# Interface mutations in an antibody Fv designed against 6-pyruvoyl tetrahydrobiopterin synthase

Target sequence: MTERIGYITRVQSFSACHRLHLTDEENKEVYGKCNNPYGHGHNYKVEVTVRGKIDPVTGMVMNLTDLKRCIEEVIMIPLDHKNLDKDVPYFADVVSTTENLAIYIWDNMAKALPASLLYEIRIHETDKNIVVYRGE

Starting Fv: VH: QVQLVQSGAEVKKPGASVKVSCKASGYTFTDYNINWVRQAPRQGLEWMGMIILSNDIKRYAQKFKDRVTMTRDTSTSTVYMELSSLRSEDTAVYYCARTDVADPTAPLDYWGQGTLVTVSS VL: DIVMTQTPLSLSVTPGQPASISCRSSESLYHPQFGNFLYWYLHKPGQPPQLLIYLASNRASGVPDRFSGSGSGTDFTLKISRVEAEDVGVYYCMQLLRLPFTFGGGTKVEIK

Folding the sequences together gives this model.
């Protein structure tokens, strides 16, 4: 192969909160100290990475303005300043873990991008808690 | 010259598994994905999934996700597709076909010759 | 899943006459940077499918110029300007925009 391959990442932060799902007394024992009735807020940092050939004419893998627009529509508008469990229908039946948030974001970004372009969703729940999902 | 050579025809009973091979030559194996497409008798073409050969990532159509496994052997430039819990409706010709990893617009450009799998009592 | 609908289901064509095959997708296949993710294949008896047209309108290497593709968004057409005996087979459109990749139901072309 003579073509050069690039990876581009756009980083976007958003804020959201979620509650622990307490379905019975046994679940309360599992969650322990995380029993806050108002839920937990996070400042998430999401990295969306696309991969492909670097176009010899434009010098780009993908137009970054278009990637920014996809991220606004898929991530910012539906998730920013939301209660994941209350305001996002997907999380009515799915536990709002950071892993499941990564799957949600992957599935919806994949609908907005050509199938072979989306490479990785990386979510920083905190500076130390990071989840990576590649559509497996 | 690019070539994808598949293993021979198989006859299986319901409930068994089949493993079809696809050996690539004439190009850099890891520069391409391998897709699997099947055609049942008097039916159209159906995409089953693909394996990304550079990093071993698999993407399966939902219909097959619980029954299909795709693997690679880079030392022999060979991809395998295994379909388990076979049913009579899995009787089909199974094709492998490549796509260029680097080009998001790339077609399925070269296809194997096809492997007939017959599932019967 | 993106549903691909081909019409007609079959064509019987006098040799030397034109043929036209329609493919409609349930969603737009257009991307402003990359174009239309629509591909045409010919499946002849006893052979694997072969690529005819990529990105809606580009002929693959070795494909005669009597084959042309057109359309954008959700509506696409394959035309054969003068059908020859070797053009007999089943024609499929395919989308490669979103997983799962999906094919049209096929159009059988035969000589009468």
């Amino acid at each position: 192969m003579t073509e050069r391959i690039g990876y581009i990442t756009r980083v976007q932060s958003f804020s959201a909160c979620h509650r622990l799902h307490l379905t019975d007394e046994e679940n309360k024992e599992v969650y322990g100290k995380c029993n806050n009735p108002y839920g937990h807020g996070h400042n998430y940092k999401v990295e969306v990475t696309v991969r492909g050939k670097i176009d010899p004419v434009t010098g780009m893998v993908m137009n970054l303005t278009d990637l920014k627009r996809c991220i606004e529509e898929v991530i910012m508008i539906p998730l920013d300043h939301k209660n994941l469990d209350k305001d996002v229908p997907y999380f009515a039946d799915v536990v709002s873990t950071t892993e499941n948030l990564a799957i949600y974001i992957w599935d919806n970004m994949a609908k907005a991008l050509p199938a072979s372009l989306l490479y990785e969703i990386r979510i920083h729940e905190t500076d130390k808690n990071i989840v990576v999902y590649r559509g497996e | 010259q690019v070539q994808l050579v598949q293993s021979g025809a198989e006859v299986k009973k319901p409930g068994a598994s089949v493993k079809v091979s696809c050996k690539a030559s004439g190009y850099t194996f890891t520069d391409y994905n391998i897709n699997w497409v099947r055609q049942a008798p008097r039916q159209g073409l159906e995409w089953m999934g693909m394996i990304i050969l550079s990093n071993d990532i698999k993407r399966y159509a939902q219909k097959f996700k619980d029954r299909v496994t795709m693997t690679r052997d880079t030392s022999t430039s060979t991809v395998y597709m295994e379909l388990s819990s076979l049913r009579s409706e899995d009787t089909a010709v199974y094709y492998c076909a490549r796509t260029d990893v680097a080009d998001p617009t790339a077609p399925l450009d070269y296809w194997g010759q096809g492997t007939l799998v017959t599932v019967s009592s | 899943d993106i549903v691909m609908t081909q019409t007609p289901l079959s064509l019987s064509v006098t040799p030397g006459q034109p043929a036209s095959i329609s493919c409609r997708s349930s969603e737009s296949l257009y991307h402003p940077q990359f174009g239309n993710f629509l591909y045409w294949y010919l499946h002849k008896p006893g052979q694997p499918p072969q690529l005819l047209i990529y990105l809606a309108s580009n002929r693959a290497s070795g494909v005669p110029d009597r084959f042309s593709g057109s359309g954008s968004g959700t509506d696409f057409t394959l035309k054969i300007s003068r059908v020859e005996a070797e053009d007999v087979g089943v024609y499929y459109c395919m989308q490669l925009l979103r997983l799962p990749f999906t094919f049209g139901g096929g159009t059988k072309v035969e000589i009468k």

The site on 6-pyruvoyl tetrahydrobiopterin synthase centres on the Leu113–Leu117 loop and the helix end preceding it. Met62, Asn63 and a helix carrying Asp66 and Cys70 lie alongside, while strand residues Ile5, Arg51 and Lys53 and the C-terminal tail extend the surface.

Binder residues are marked HC (heavy chain) or LC (light chain), and unmarked residues belong to the target. Numbering is sequential along each chain, rather than by an antibody scheme. All structures and binding changes are computational predictions, not observations. Each mutant is built on and compared with the best design so far, called the incumbent.

## The heavy-chain loops

HC Arg59Met/Ala102Trp alters two loops. In CDR-H2, HC Arg59 lies against Trp106; in CDR-H3, HC Ala102 contacts Ile5 and Lys53 and shares a backbone hydrogen bond with the latter. The mutant ranks far worse. Its pose cannot be placed reliably, so its contacts are unknown. Tryptophan may be too bulky where the backbones approach so closely, although the two mutations are not tested separately.

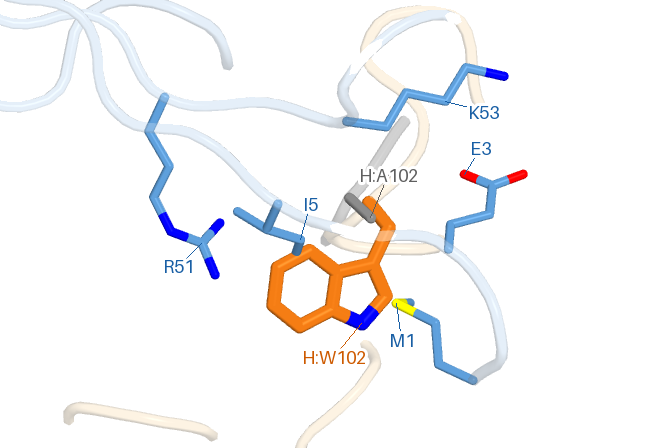
HC Ala102Trp is overlaid on the earlier pose near Ile5 and Lys53, with the old side chain gray, the new one orange and target residues blue. Throughout, dashed lines are the polar contacts of just the one model drawn; the description keeps to bonds found in a majority of the models.

## The light chain around Pro114 and Ala115

LC His31Phe replaces a CDR-L1 histidine that rests on Pro114. The modelled interaction gets much stronger, and this mutant becomes the incumbent. Phenylalanine keeps Pro114 and also reaches Met62, Cys70 and Leu113, a hydrophobic patch that probably suits a nonpolar ring better than a polar imidazole. Further contacts form between LC Pro32 and Asp66, LC Phe34 and Met62, and LC Arg98 and Ala112.

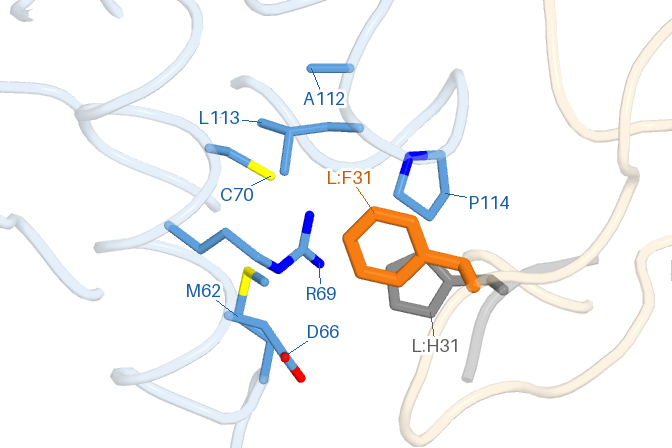
LC His31Phe is shown with Met62, Cys70, Leu113 and Pro114.

LC Leu99Trp enlarges a CDR-L3 residue that contacts Ala115. The ranking is essentially unchanged, and leucine stays. Although LC Phe31 now touches Asp66, the tryptophan still meets only Ala115, suggesting that its extra surface has little to cover.

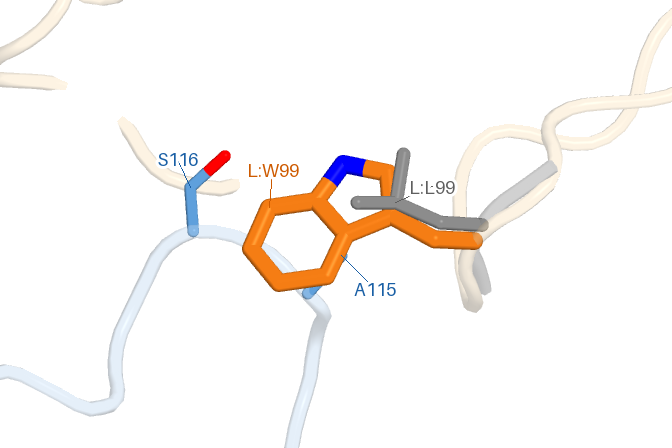
LC Leu99Trp is shown beside Ala115 and Ser116.

## The heavy chain at the tail and central loop

HC Ile57Trp changes a CDR-H2 residue lying against the terminal Glu136. This mutant ranks level with the incumbent and is not retained. The indole keeps Glu136 and adds Tyr119 and Arg134, but contact around a probably exposed, mobile tail may be worth little.

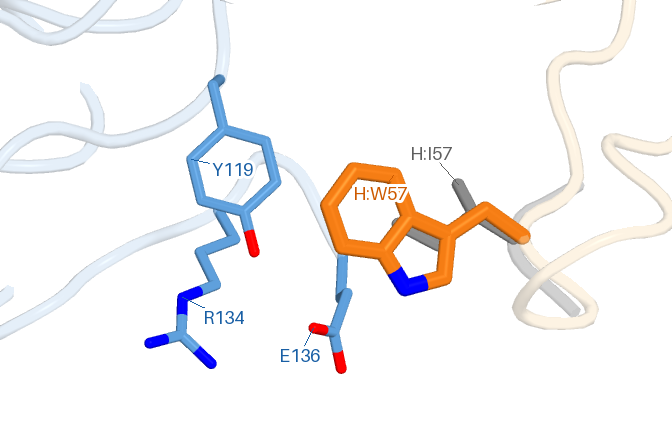
HC Ile57Trp is shown with Tyr119, Arg134 and Glu136.

HC Val101Ser/Pro104Val acts on CDR-H3, where the valine grazes Arg51 and the proline sits on Leu117. The pair ranks better and is carried forward with LC Phe31. HC Ser101 remains in marginal contact with Arg51, while HC Val104 covers both Pro114 and Leu117. Removing proline may let the loop settle, or serine may better suit a largely exposed position; neither mutation can be credited alone.

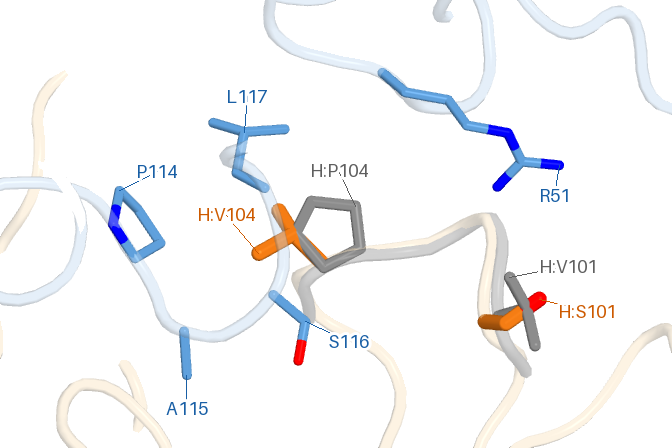
HC Val101Ser/Pro104Val is shown with Arg51, Pro114 and Leu117.

## The two helices and their surroundings

In HC Arg59Leu/LC Pro32Lys, the outgoing arginine now contacts Gly135 and hydrogen-bonds to its backbone, and the proline leans on Asp66. A weaker modelled interaction results. Leucine scarcely reaches Gly135, and lysine forms a salt bridge with Asp66 but approaches the positive Arg69. LC Phe31 also loses Cys70, and LC Phe34 loses Met62. Charge repulsion or a shift in CDR-L1 could contribute, though the cost cannot be assigned to either mutation.

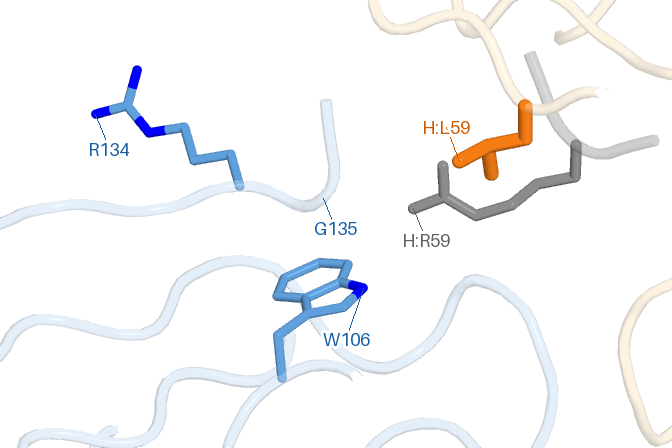
HC Arg59Leu is shown with Trp106, Arg134 and Gly135.

LC Phe34Leu/Arg98Ile replaces a ring spanning Met62, Pro114 and Leu117, and an arginine that contacts Lys111 and Ala112 and hydrogen-bonds to the backbones of Lys111 and Leu113. The mutant ranks far below the incumbent. Leucine only brushes Pro114, and isoleucine keeps just a contact with Lys111. LC Phe31 loses Cys70, while LC Gln33 loses Met62 and its hydrogen bond to Asn63. A shorter, branched side chain at LC position 34 may leave CDR-L1 poorly supported, but the second mutation could share the blame.

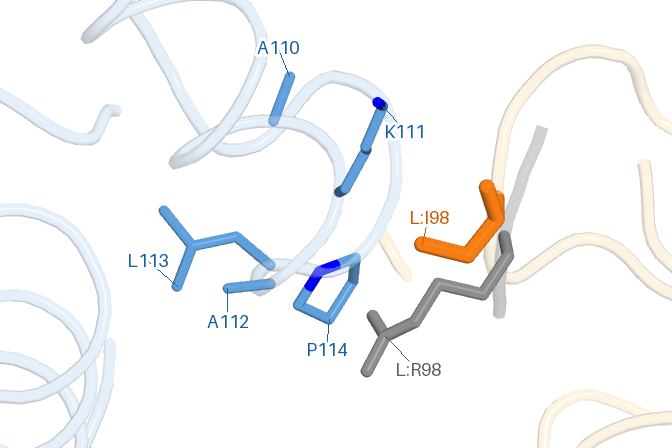
LC Arg98Ile is shown with Lys111, Ala112 and Leu113.

LC Arg98Asn changes only that arginine, which engages Lys111 through Leu113 at the helix end. The modelled interaction holds steady, and arginine is kept. The asparagine preserves both hydrogen bonds without the packing, so neither the length nor the charge of arginine appears necessary.

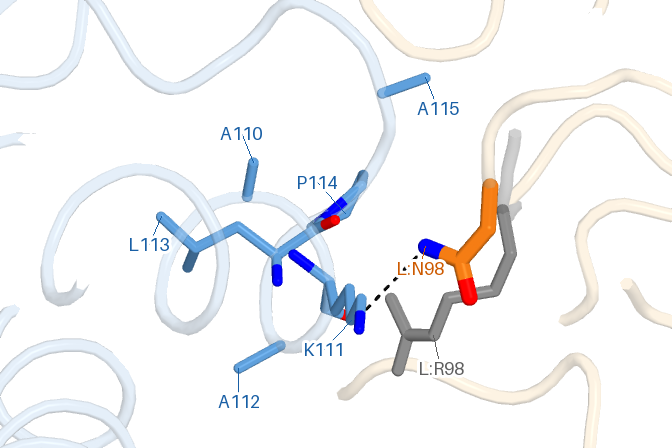
LC Arg98Asn is shown along the target segment from Ala110 to Ala115.

## The strand region and the hydrophobic patch

HC Ser101Thr adds a methyl group to a residue that just reaches Arg51. The ranking hardly moves, so serine remains. Threonine touches Arg51 just as lightly, which suggests that the methyl finds no partner. HC Asp103 comes near the like-charged Glu3 at no evident cost.

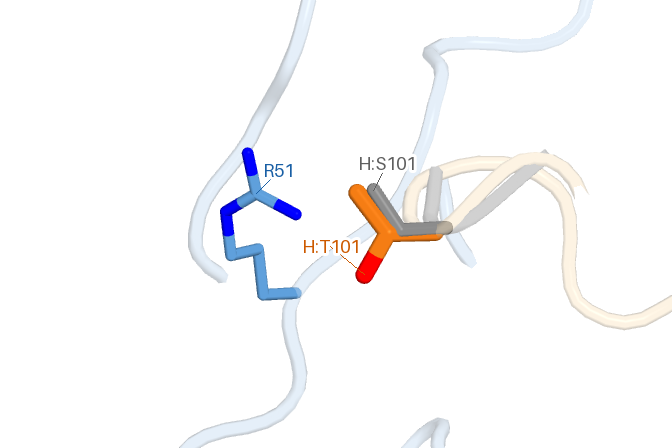
HC Ser101Thr is shown next to Arg51.

LC Phe31Val/Arg98Glu exchanges the ring on Met62, Cys70, Leu113 and Pro114, together with the arginine at the helix end. Here the modelled interaction gets much weaker. Valine retains only Pro114, and glutamate skims Lys111 without either hydrogen bond. LC Phe34 loses Met62, HC Arg59 loses its bond to Gly135, and HC Asp103 nears Glu3. Valine is probably too short to fill the patch, and a carboxylate cannot donate hydrogen bonds to backbone carbonyls; their separate costs are unresolved.

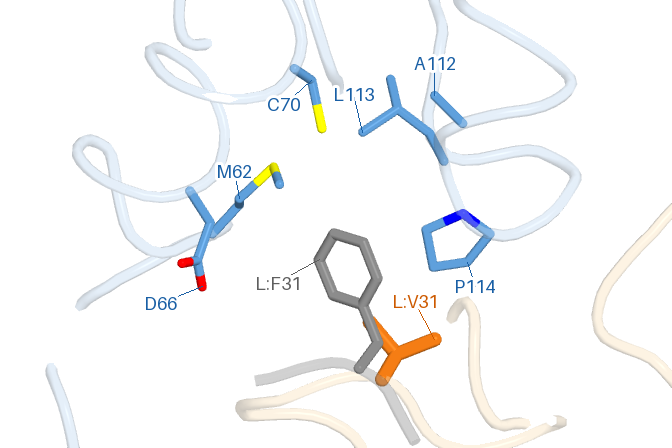
LC Phe31Val is shown with Met62, Cys70, Leu113 and Pro114.

HC Arg59Thr/Asp100Tyr replaces the arginine bonded to Gly135 and an aspartate close to the negative Glu3. It ranks about the same, leaving the incumbent in place. Threonine makes no persistent contact, whereas tyrosine lies against Glu3 and hydrogen-bonds to it. Either a loss and a gain cancel, or both positions matter little.

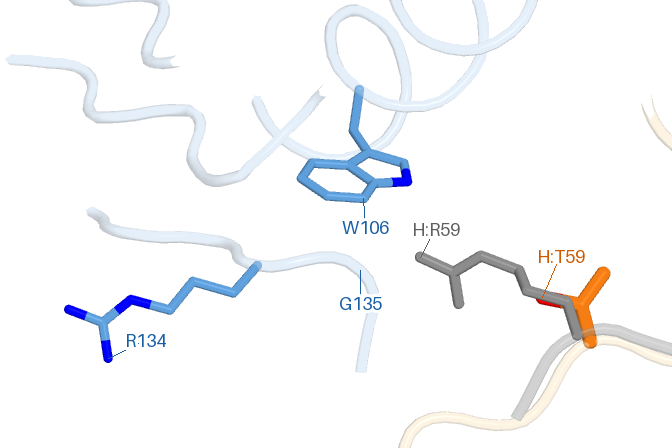
HC Arg59Thr is shown with Trp106, Arg134 and Gly135.

## CDR-L1 between Met62 and Leu117

LC Phe34Ile is a single mutation of the ring that bridges Met62, Pro114 and Leu117. It ranks far worse. Isoleucine makes only a glancing contact with Pro114, and LC Gln33 again loses Met62 and its bond to Asn63. This isolates LC position 34 as sensitive and suggests that a compact, branched side chain cannot span the gap, however hydrophobic it is.

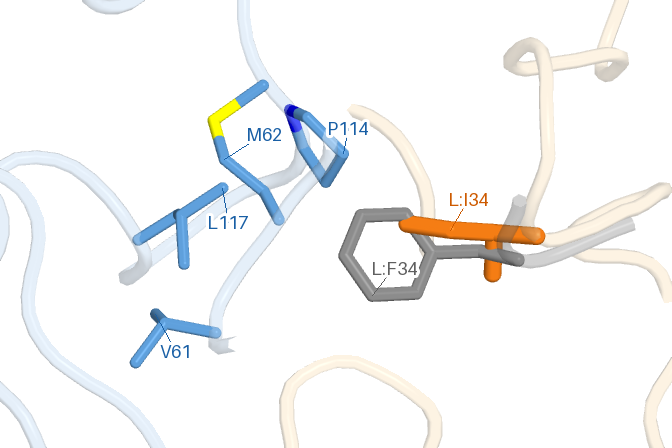
LC Phe34Ile is shown with Val61, Met62, Pro114 and Leu117.

LC Gln33Asp/Phe34Met changes the same ring and the adjacent glutamine, which contacts Met62 and bonds to the Asn63 backbone. The modelled interaction is about as strong as before, and the pair is not adopted. Aspartate hydrogen-bonds to Asn63 but sits near the like-charged Asp66, methionine lightly touches Val61, Met62, Pro114 and Leu117, and HC Ile57 loses Glu136. These light contacts do not fully explain the tolerance. Unbranched methionine may preserve enough reach, or the aspartate may compensate.

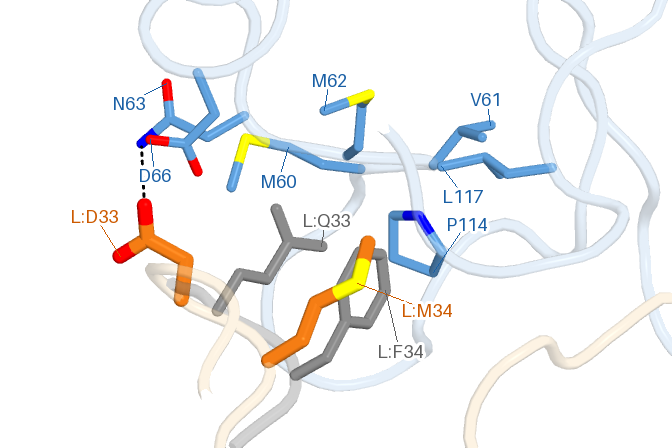
LC Gln33Asp/Phe34Met is shown with Met62, Asn63, Asp66, Pro114 and Leu117.

## The flanks of the central loop

HC Asp100Asn/Val104Ser alters the aspartate near Glu3 and the valine on Pro114 and Leu117. No clear change in rank follows, and the incumbent stands. Asparagine has no lasting target contact, and serine keeps only Leu117. Unless relief of charge repulsion masks a loss, the valine's contact with Pro114 seems dispensable.

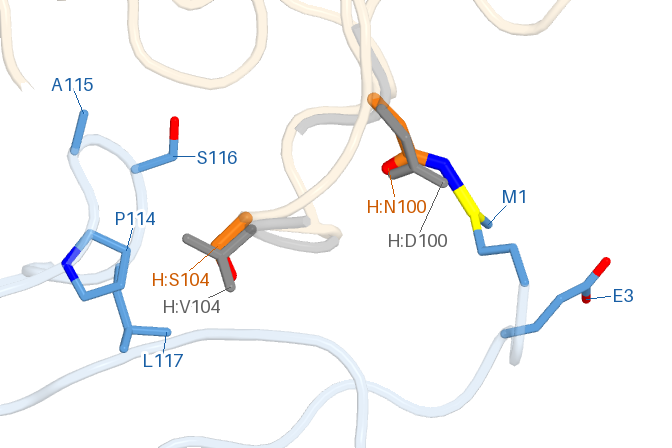
HC Asp100Asn/Val104Ser is shown with Glu3, Pro114 and Leu117.

LC Pro32Val/Arg98Tyr replaces the proline on Asp66 and the arginine bonded to Lys111 and Leu113. The mutant ranks alongside the incumbent and is set aside. Valine still meets Asp66, and tyrosine lies against Lys111 and Leu113 without the hydrogen bonds, so packing may substitute for them. LC Phe31 loses Cys70 and LC Phe34 loses Met62, implying that neither contact is essential.

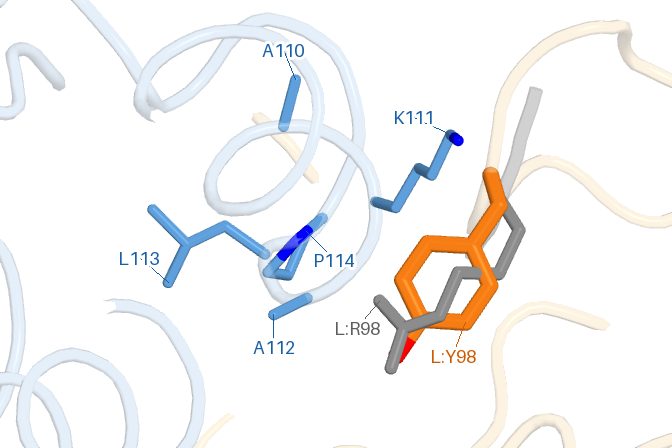
LC Arg98Tyr is shown with Lys111, Ala112 and Leu113.

## The whole interface

The best design combines LC His31Phe with HC Val101Ser/Pro104Val. It ranks far better than the start and has a confidently predicted interface.

Final Fv: VH: QVQLVQSGAEVKKPGASVKVSCKASGYTFTDYNINWVRQAPRQGLEWMGMIILSNDIKRYAQKFKDRVTMTRDTSTSTVYMELSSLRSEDTAVYYCARTDSADVTAPLDYWGQGTLVTVSS VL: DIVMTQTPLSLSVTPGQPASISCRSSESLYFPQFGNFLYWYLHKPGQPPQLLIYLASNRASGVPDRFSGSGSGTDFTLKISRVEAEDVGVYYCMQLLRLPFTFGGGTKVEIK

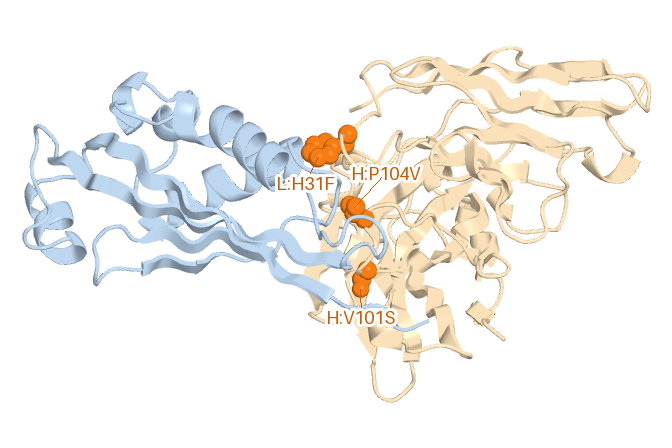
The final complex is shown with the target pale blue, the binder pale orange and the side chains that differ from the start as orange spheres.

The predictions chiefly favor large nonpolar side chains in CDR-L1, over the patch around Met62 and Pro114. Phenylalanine is the best residue tried at LC position 31. LC position 34 appears to need reach, supplied by phenylalanine or, alongside LC Asp33, methionine. LC position 98 accepts arginine or asparagine as hydrogen-bond donors, and tyrosine alongside LC Val32. In CDR-H3, the predictions favor HC Ser101 paired with HC Val104, and probably a small residue at HC position 102. The backbone bond from LC Leu97 to Ala115 and the salt bridge from HC Asp103 to Lys53 persist, but neither binder residue is varied.

The clearest feature to avoid is a short, branched side chain at LC position 34. Double mutants also caution against LC Val31, LC Glu98, LC Lys32 and HC Trp102, with less certain attribution. Added bulk at HC position 57 or LC position 99 brings no predicted benefit.